# Substitutions in a minibinder against an HPt domain-containing protein

The target was an HPt domain-containing protein from unclassified Bacteroidota.

Target sequence: MINLNYLKVNTDNDVTMITALLEMYKSQIQVQKLGLQKAFDEKNWGELGEVAHKAKNSFQIVGMQDEANNLQQLEILCQKEQDIHLYKDFLDRFIVACDNSVKEIEDGIDLS

Starting binder: MTAEELKEEMREILEELEEYEDDNPEARKVVEVIRSELRAGTDNIRKLRLLLAFFRNAKEAIEQ

Computed backbone of the complex, before any changes:
Amino acid sequence: MINLNYLKVNTDNDVTMITALLEMYKSQIQVQKLGLQKAFDEKNWGELGEVAHKAKNSFQIVGMQDEANNLQQLEILCQKEQDIHLYKDFLDRFIVACDNSVKEIEDGIDLS
Amino acid sequence: MTAEELKEEMREILEELEEYEDDNPEARKVVEVIRSELRAGTDNIRKLRLLLAFFRNAKEAIEQ
């Protein structure tokens, strides 16, 4: 879930700016969603970790800290090539988080 | 960093992304947001730091 209080506090409640930033986030996270899926399908664990790092930053920026932590864990596991059998679970959670966050933005976020 | 140092980085990102503006719709969106923020002229460090994090992330994605 996008953290609206985090965005409001850090932008001094600038609704026009928050709206623009969320549109930028939406575009970036869709690219990262496809990139993470592709890296996983190709078993490219190095690339999987690199995309996880970028997606972590995207989630941090919108205050989705729990989802950012999930991707940080995936990034660390990819660096060590550990627990590869869990990578699909990390990917599935990431895709759900992406889709839910985009739906929140498209359904209209209450910035009041 | 000071508010002016943060704005200077915003200007640097703006200059780098302007070369993509004509051919990349994402670059156009980012460029317009940076221009709008620089026109507003805020000295709010927390806001400037958040905006720069967005702009840096966007620049990295556009240049790849």

All structures and binding effects here were computed rather than measured, so treat them as plausible guesses.

## Round 1: Arg46Phe/Leu51Lys

In binder helix 3, Arg46 grazed target Val9 and Asn10, while Leu51 lay against target Met17 and Leu21. Predicted affinity after these substitutions stood far below that of the starting design, which remained the reference. No reliable binding pose emerged, possibly because lysine put a charge against hydrophobic side chains.

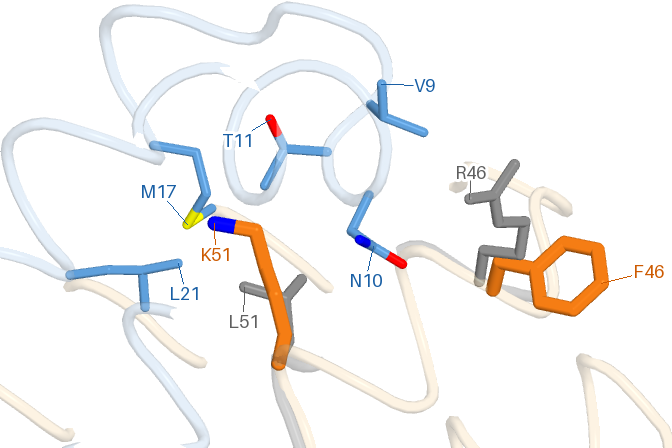
Leu51Lys/Arg46Phe overlaid on the earlier pose near target Asn10, Met17 and Leu21, with old side chains gray, new ones orange and target residues blue. Only one of the repeated predictions is pictured each time, with dashes for its possible hydrogen bonds; the description keeps to bonds found in a majority of the models.

## Round 2: Glu37Gln/Arg46Thr/Ala58Pro

All three old residues only skimmed the target: Glu37 (helix 2) at Met17, Arg46 at Val9 and Asn10, and Ala58 (helix 3) at Met24 and Gln28. Here's what the trio did: it lowered predicted affinity. The binder's placement became uncertain, and proline may have disrupted helix 3.

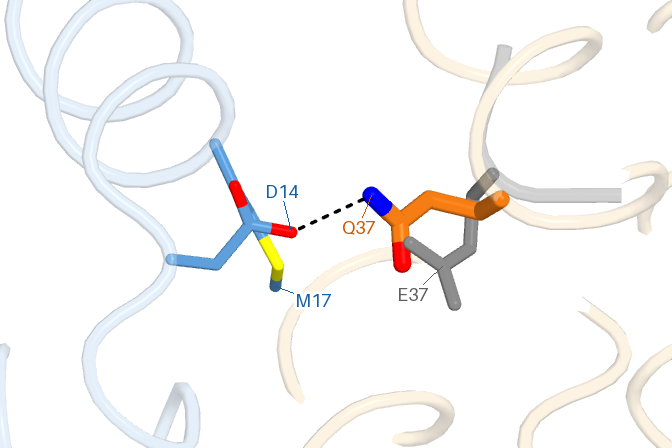
Glu37Gln beside target Asp14 and Met17.

## Round 3: Lys29Arg/Arg46Gln/Asn57Tyr

Lys29 (helix 2) brushed target Ser27, and Arg46 target Val9 and Asn10. Binder Asn57 (helix 3) hydrogen-bonded to target Gln28 and Ser58 and touched Ile61. With these substitutions, recognition was expected to improve greatly, and the variant became the reference.

Tyr57 kept the Ser58 bond and spread across target Met24, Tyr25, Gln28, Asn57 and Ile61. Gln46 hydrogen-bonded to target Asn10, while Arg29 had no stable partner. Tyrosine plausibly helped by burying more surface while still offering a polar group, though it was not tested alone.

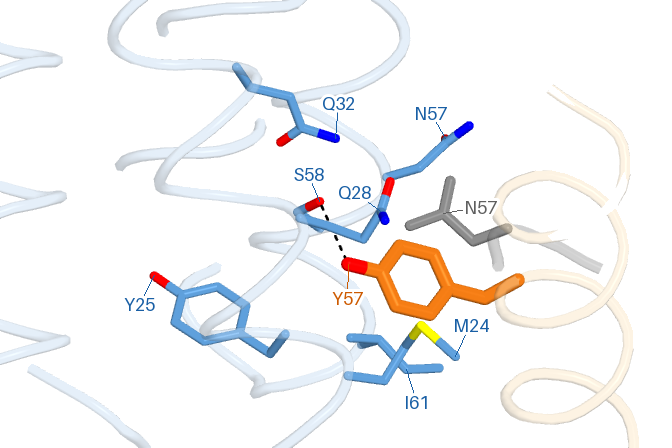
Asn57Tyr among target Met24, Tyr25, Gln28, Ser58 and Ile61.

## Round 4: Asn44Arg/Lys47His/Ile62Ser

Lys47 (helix 3) held the target through a salt bridge to Asp14, a backbone hydrogen bond to Asn10 and contact with Thr11. Asn44 (loop) and Ile62 (helix 3) grazed target Asp12 and Met24, respectively. Modelled affinity fell far below the reference, with no dependable pose. Histidine, shorter and mostly neutral, probably could not sustain the salt bridge.

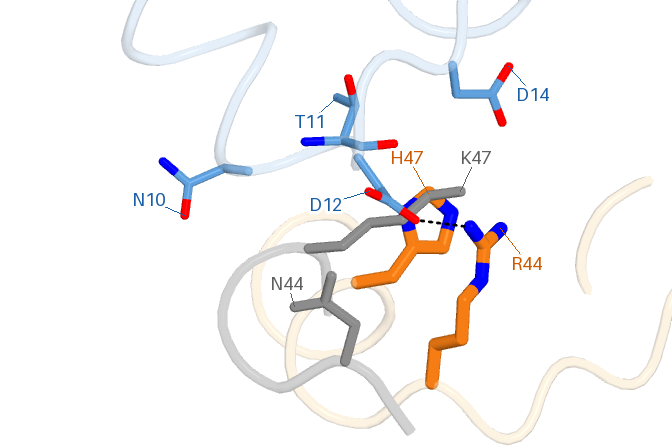
Lys47His/Asn44Arg near target Asn10, Thr11, Asp12 and Asp14.

## Round 5: Leu50Ala/Glu60Lys

In helix 3, Leu50 rested on target Asn10, Thr11 and Met17, and Glu60 just reached target Asn57. This pair sharply lowered predicted affinity. Ala50 retained only Asn10, Lys60 made no lasting contact, and binder Lys47 lost its backbone bond. Binder Phe54 picked up target Tyr6, Leu7 and Thr11, suggesting a shift toward the space leucine had vacated.

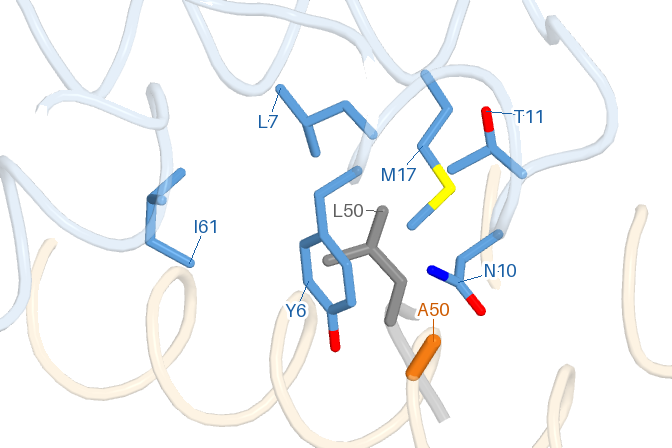
Leu50Ala facing target Tyr6, Asn10, Thr11 and Met17.

## Round 6: Gln46Met/Ala58Glu

Gln46 hydrogen-bonded to target Asn10, and Ala58 sat at the edge of target Met24. With both replaced, recognition was predicted to deteriorate badly, and no convincing complex formed. Methionine's lack of an amide, or glutamate's charge beside Met24, could have been responsible.

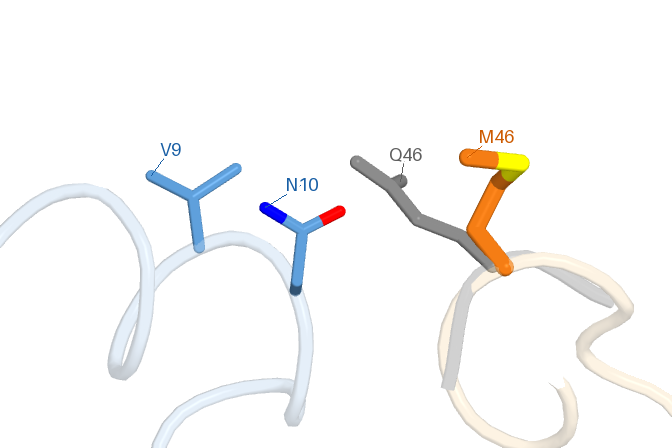
Gln46Met overlaid on the earlier pose beside target Val9 and Asn10.

## Round 7: Glu26Thr/Tyr57Glu

Glu26 (helix 2) touched target Met24 and hydrogen-bonded to Ser27, while Tyr57 covered the patch around target Met24 and Ile61. Computed affinity ended up far below the reference. Thr26 had no steady partner, and Glu57 reached only target Asn57. A new salt bridge from binder Arg29 to target Glu23 apparently could not repay the lost packing.

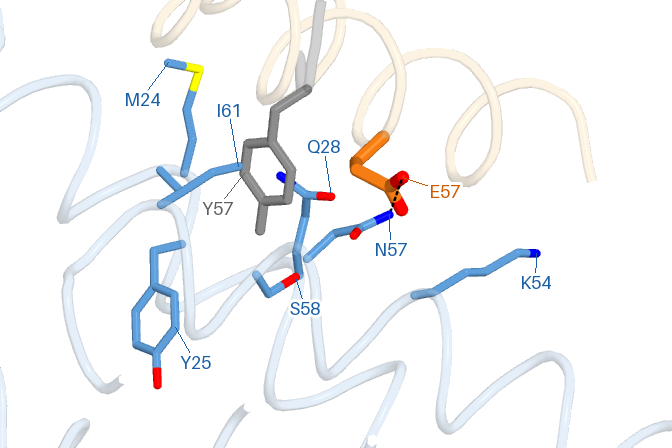
Tyr57Glu near target Met24, Gln28, Asn57 and Ile61.

## Round 8: Asp23Glu/Leu50Phe

Loop residue Asp23 had no regular target contact, whereas Leu50 met target Asn10, Thr11 and Met17. Here's what the pair did: it raised predicted affinity, giving a new reference.

Phe50 nestled against target Tyr6, Asn10, Thr11 and Leu21. Binder Val33, Phe54 and Phe55 gained contact with target Met17, although Lys47 lost its backbone bond. Since binder Glu23 stayed unengaged, the larger ring filling this site was the likelier cause.

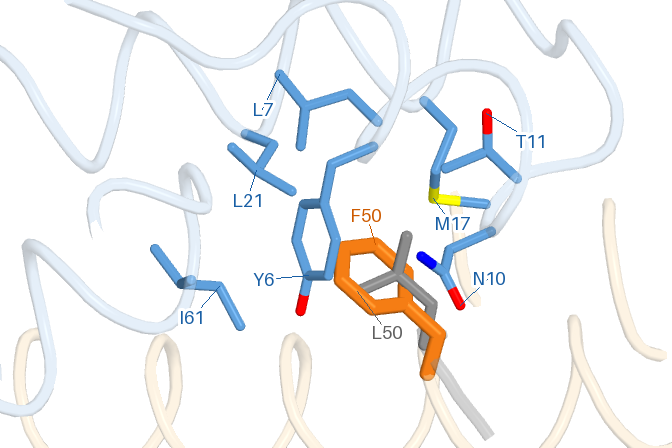
Leu50Phe among target Tyr6, Asn10, Thr11 and Leu21.

## Round 9: Asn44Lys/Leu51Glu/Ile62Thr

Asn44 skimmed target Asp12, while Leu51 and Ile62 leaned on target Met17 and Met24, respectively. With these changes, recognition was expected to worsen severely. The binder could not be placed reliably, perhaps because charged or polar groups now faced both methionines.

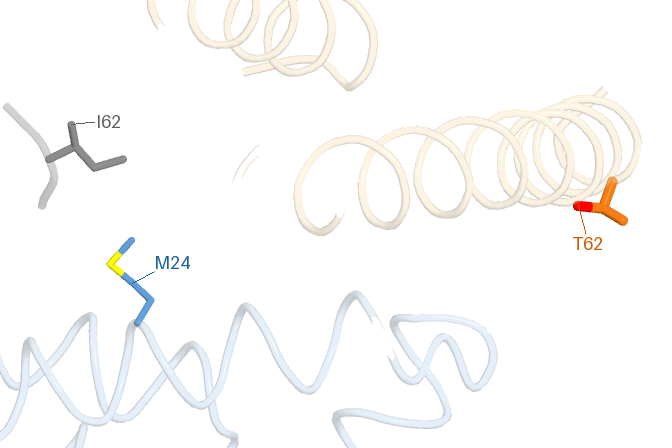
Ile62Thr overlaid on the earlier pose beside target Met24.

## Round 10: Lys47Ser/Phe50Met/Ala61Tyr

Lys47 paired with target Asp14, Phe50 occupied the site around target Tyr6 and Leu21, and Ala61 (helix 3) touched target Gln28. Predicted affinity stood far below the reference. Ser47 disengaged, and Met50 kept only target Asn10. Tyr61 reached target Met24 and hydrogen-bonded to Ser27, seemingly too little to offset the lost salt bridge and ring.

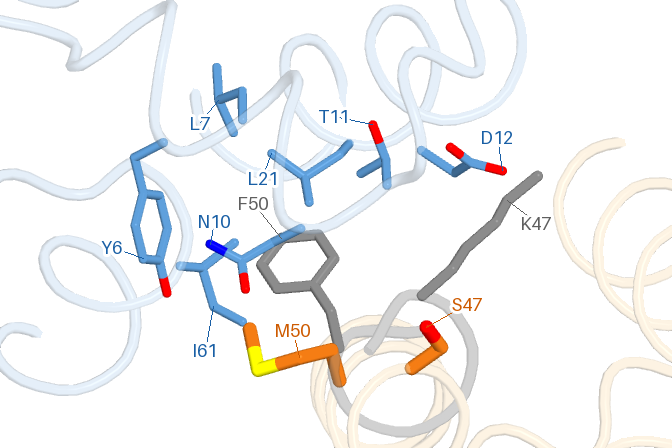
Phe50Met/Lys47Ser near target Tyr6, Asn10, Thr11 and Leu21.

## Round 11: Gln46Gly/Phe54Met

Gln46 bonded to target Asn10, and Phe54 (helix 3) sat among target Met17, Leu21, Met24 and Ile61. The substitutions lowered modelled affinity. Gly46 lost the hydrogen bond, and Met54 held only Met17 and Leu21. Either loss could have mattered, as could glycine's tendency to loosen helices.

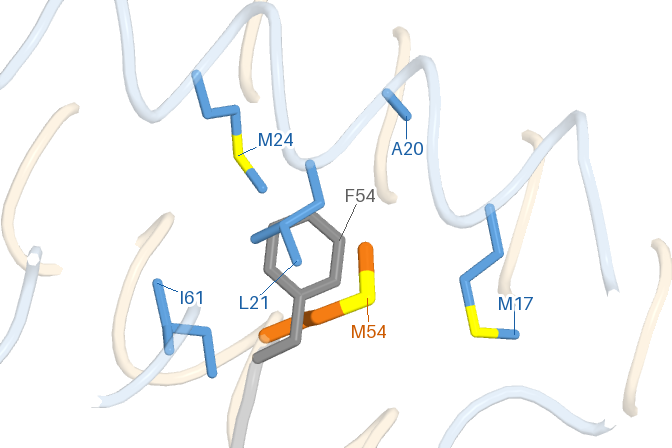
Phe54Met among target Met17, Leu21, Met24 and Ile61.

## Round 12: Glu26Leu/Arg39Glu/Ala61Glu

Glu26 contacted target Met24 and Ser27, Ala61 touched target Gln28, and Arg39 (helix 2) had no consistent partner. After these substitutions, recognition was predicted to decline steeply. Leu26 met target Met24 and Gln28, and Glu61 kept Gln28. However, binder Phe54 and Phe55 lost target Met17, and Tyr57 lost target Met24, so disturbed aromatic packing may have been the cost.

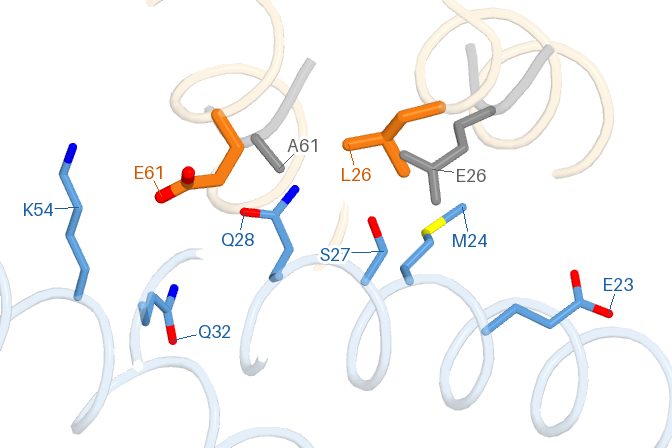
Glu26Leu/Ala61Glu near target Met24, Ser27 and Gln28.

## Round 13: Lys47Arg/Ala58Gln

Lys47 touched target Thr11 and salt-bridged to Asp14, while Ala58 hardly reached target Met24. Predicted affinity rose above the reference, and both substitutions were carried forward.

Arg47 kept the salt bridge and added a hydrogen bond to the Thr11 backbone. Gln58 bonded to target Gln28, and further bonds joined binder Tyr57 to target Gln60 and binder Glu60 to target His53. Arginine's branched head and glutamine's amide probably suited these polar edges, though their contributions were not separated.

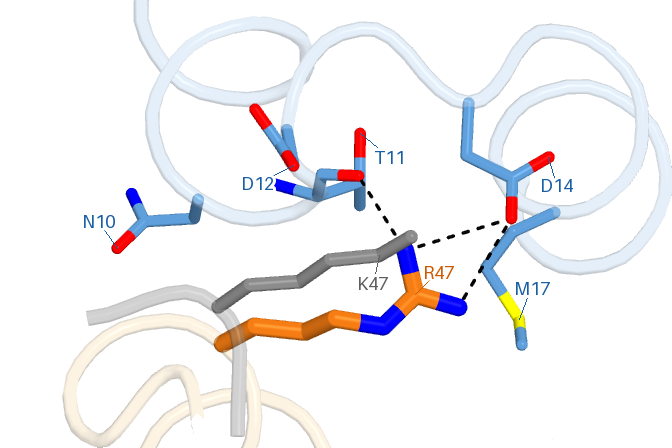
Lys47Arg beside target Thr11 and Asp14.

## Round 14: Asn44Ser/Leu51Arg/Gln58Asn

Asn44 grazed target Asp12, Leu51 rested on target Met17, and Gln58 bonded to target Gln28. Here's what this set did: it greatly lowered computed affinity. Ser44 had no stable contact, and the shorter Asn58 touched target Met24 instead of bonding Gln28. Arg51 kept Met17 and engaged target Asp14 and the Thr11 backbone, while Arg47 lost its Thr11 bond, suggesting that the two arginines competed.

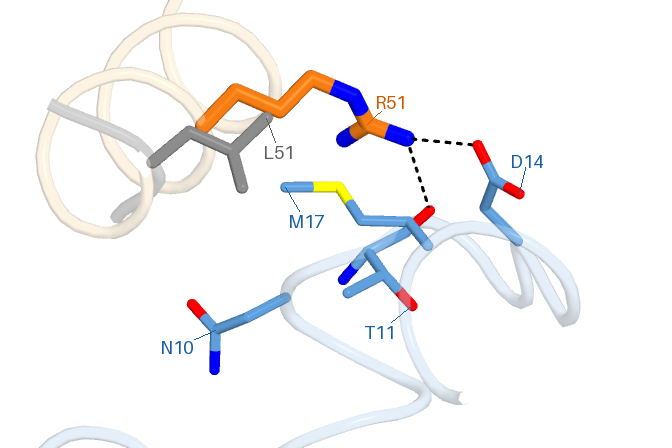
Leu51Arg near target Thr11, Asp14 and Met17.

## Round 15: Glu26Ala/Gln64Asn

Glu26 by now only brushed target Ser27, and the binder's terminal Gln64 hydrogen-bonded to target Lys54. With both shortened, recognition was expected to continue essentially unaltered, and the reference was kept. Ala26 had no regular contact and Asn64 scarcely reached Lys54, so these peripheral interactions probably contributed little.

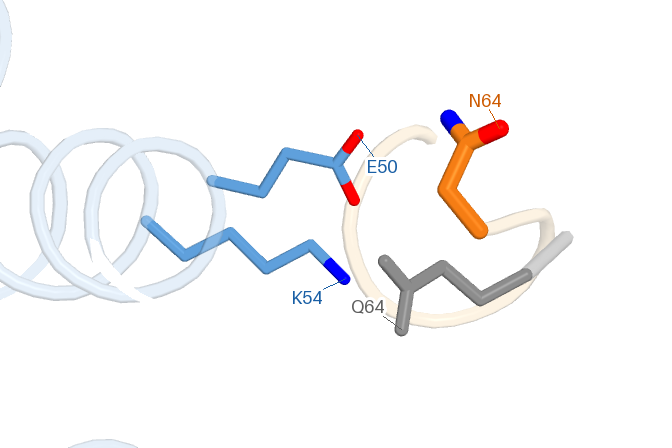
Gln64Asn near target Glu50 and Lys54.

## Round 16: Arg47Tyr/Leu51Tyr

Arg47 engaged target Thr11 and Asp14, and Leu51 contacted target Met17. Modelled affinity landed far below the reference, without a trustworthy pose. Tyrosine could not supply the positive charge at 47 and may have been too bulky at 51.

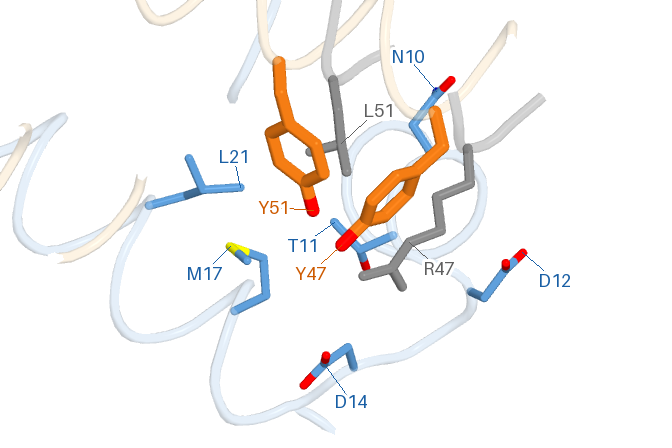
Arg47Tyr/Leu51Tyr near target Thr11, Asp14 and Met17.

## Round 17: Glu23Asp/Gln46Arg/Phe50Leu

Binder Glu23 was unengaged, Gln46 bonded to target Asn10, and Phe50 touched target Tyr6, Asn10, Thr11, Leu21 and Ile61. Restoring the three starting residues cut predicted affinity sharply. Arg46 lost the hydrogen bond and Leu50 retained only Asn10 and Ile61, again suggesting that this site preferred a large ring.

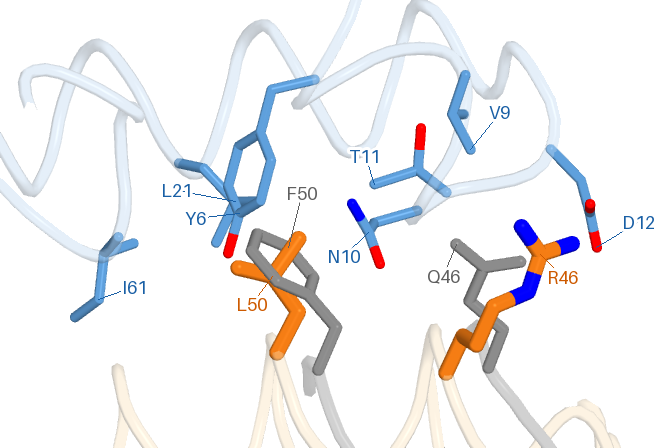
Phe50Leu/Gln46Arg near target Tyr6, Asn10, Leu21 and Ile61.

## Round 18: Glu37Val/Phe50Thr/Tyr57Lys

Glu37 skimmed target Met17, Phe50 filled its site beside target Tyr6, and Tyr57 contacted target Asn57, Gln60 and Ile61. With all three replaced, recognition was predicted to deteriorate drastically. No clear binding mode remained, most likely because both aromatic rings were removed together.

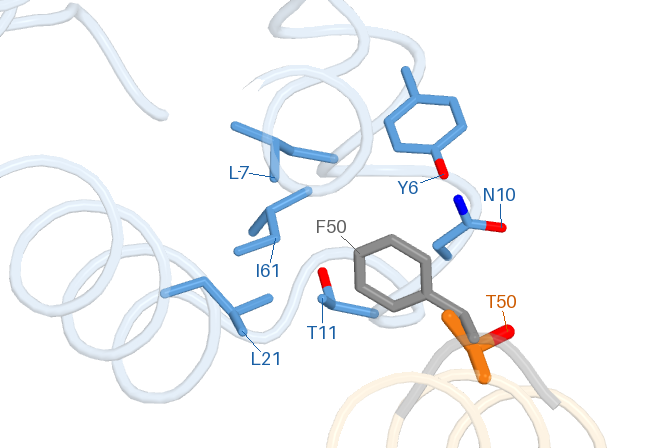
Phe50Thr among target Tyr6, Asn10, Leu21 and Ile61.

## Round 19: Val30Tyr/Phe50Glu

Val30 (helix 2) lightly touched target Met24, and Phe50 sat between target Tyr6, Leu21 and Ile61. Predicted affinity stood far below the reference, and the pose was unresolved. Burying a carboxylate in that largely nonpolar site was probably costly, though Tyr30 may also have crowded the interface.

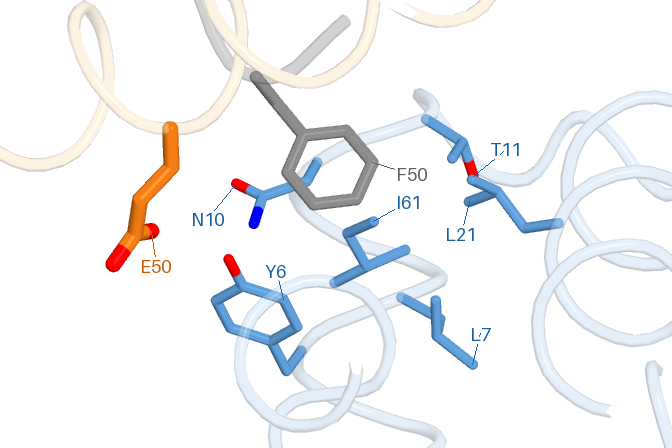
Phe50Glu among target Tyr6, Thr11, Leu21 and Ile61.

## The final design

The best design came from round 13 and was predicted to bind far better than the start. It carried Asp23Glu/Lys29Arg/Arg46Gln/Lys47Arg/Leu50Phe/Asn57Tyr/Ala58Gln.

Final binder: MTAEELKEEMREILEELEEYEDENPEARRVVEVIRSELRAGTDNIQRLRFLLAFFRYQKEAIEQ

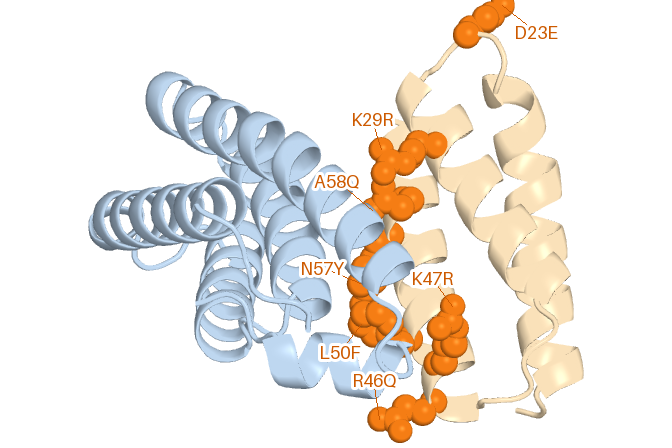
The final complex, with the target pale blue, the binder pale orange and side chains that differ from the start as orange spheres.

## What this target wants from a binder

The predictions favored a hydrophobic, largely aromatic face on binder helix 3: Phe50 against target Tyr6 and Leu21, Leu51 on Met17, Phe54 across Leu21, Met24 and Ile61, and Tyr57 beside Ile61. Around it they favored matched polar partners, namely a long positive side chain at 47 for target Asp14, and glutamines at 46 and 58 for target Asn10 and Gln28. Binder positions 26 and 64 tolerated shorter residues in the final design.

The predictions disfavored smaller or charged residues at 50, charges at 51 or 57, loss of the positive charge at 47, and probably loss of the ring at 54 or a proline in helix 3. Because substitutions always came in groups, these preferences remained inferences, but new peripheral contacts repeatedly failed to make up for losses in the central packing.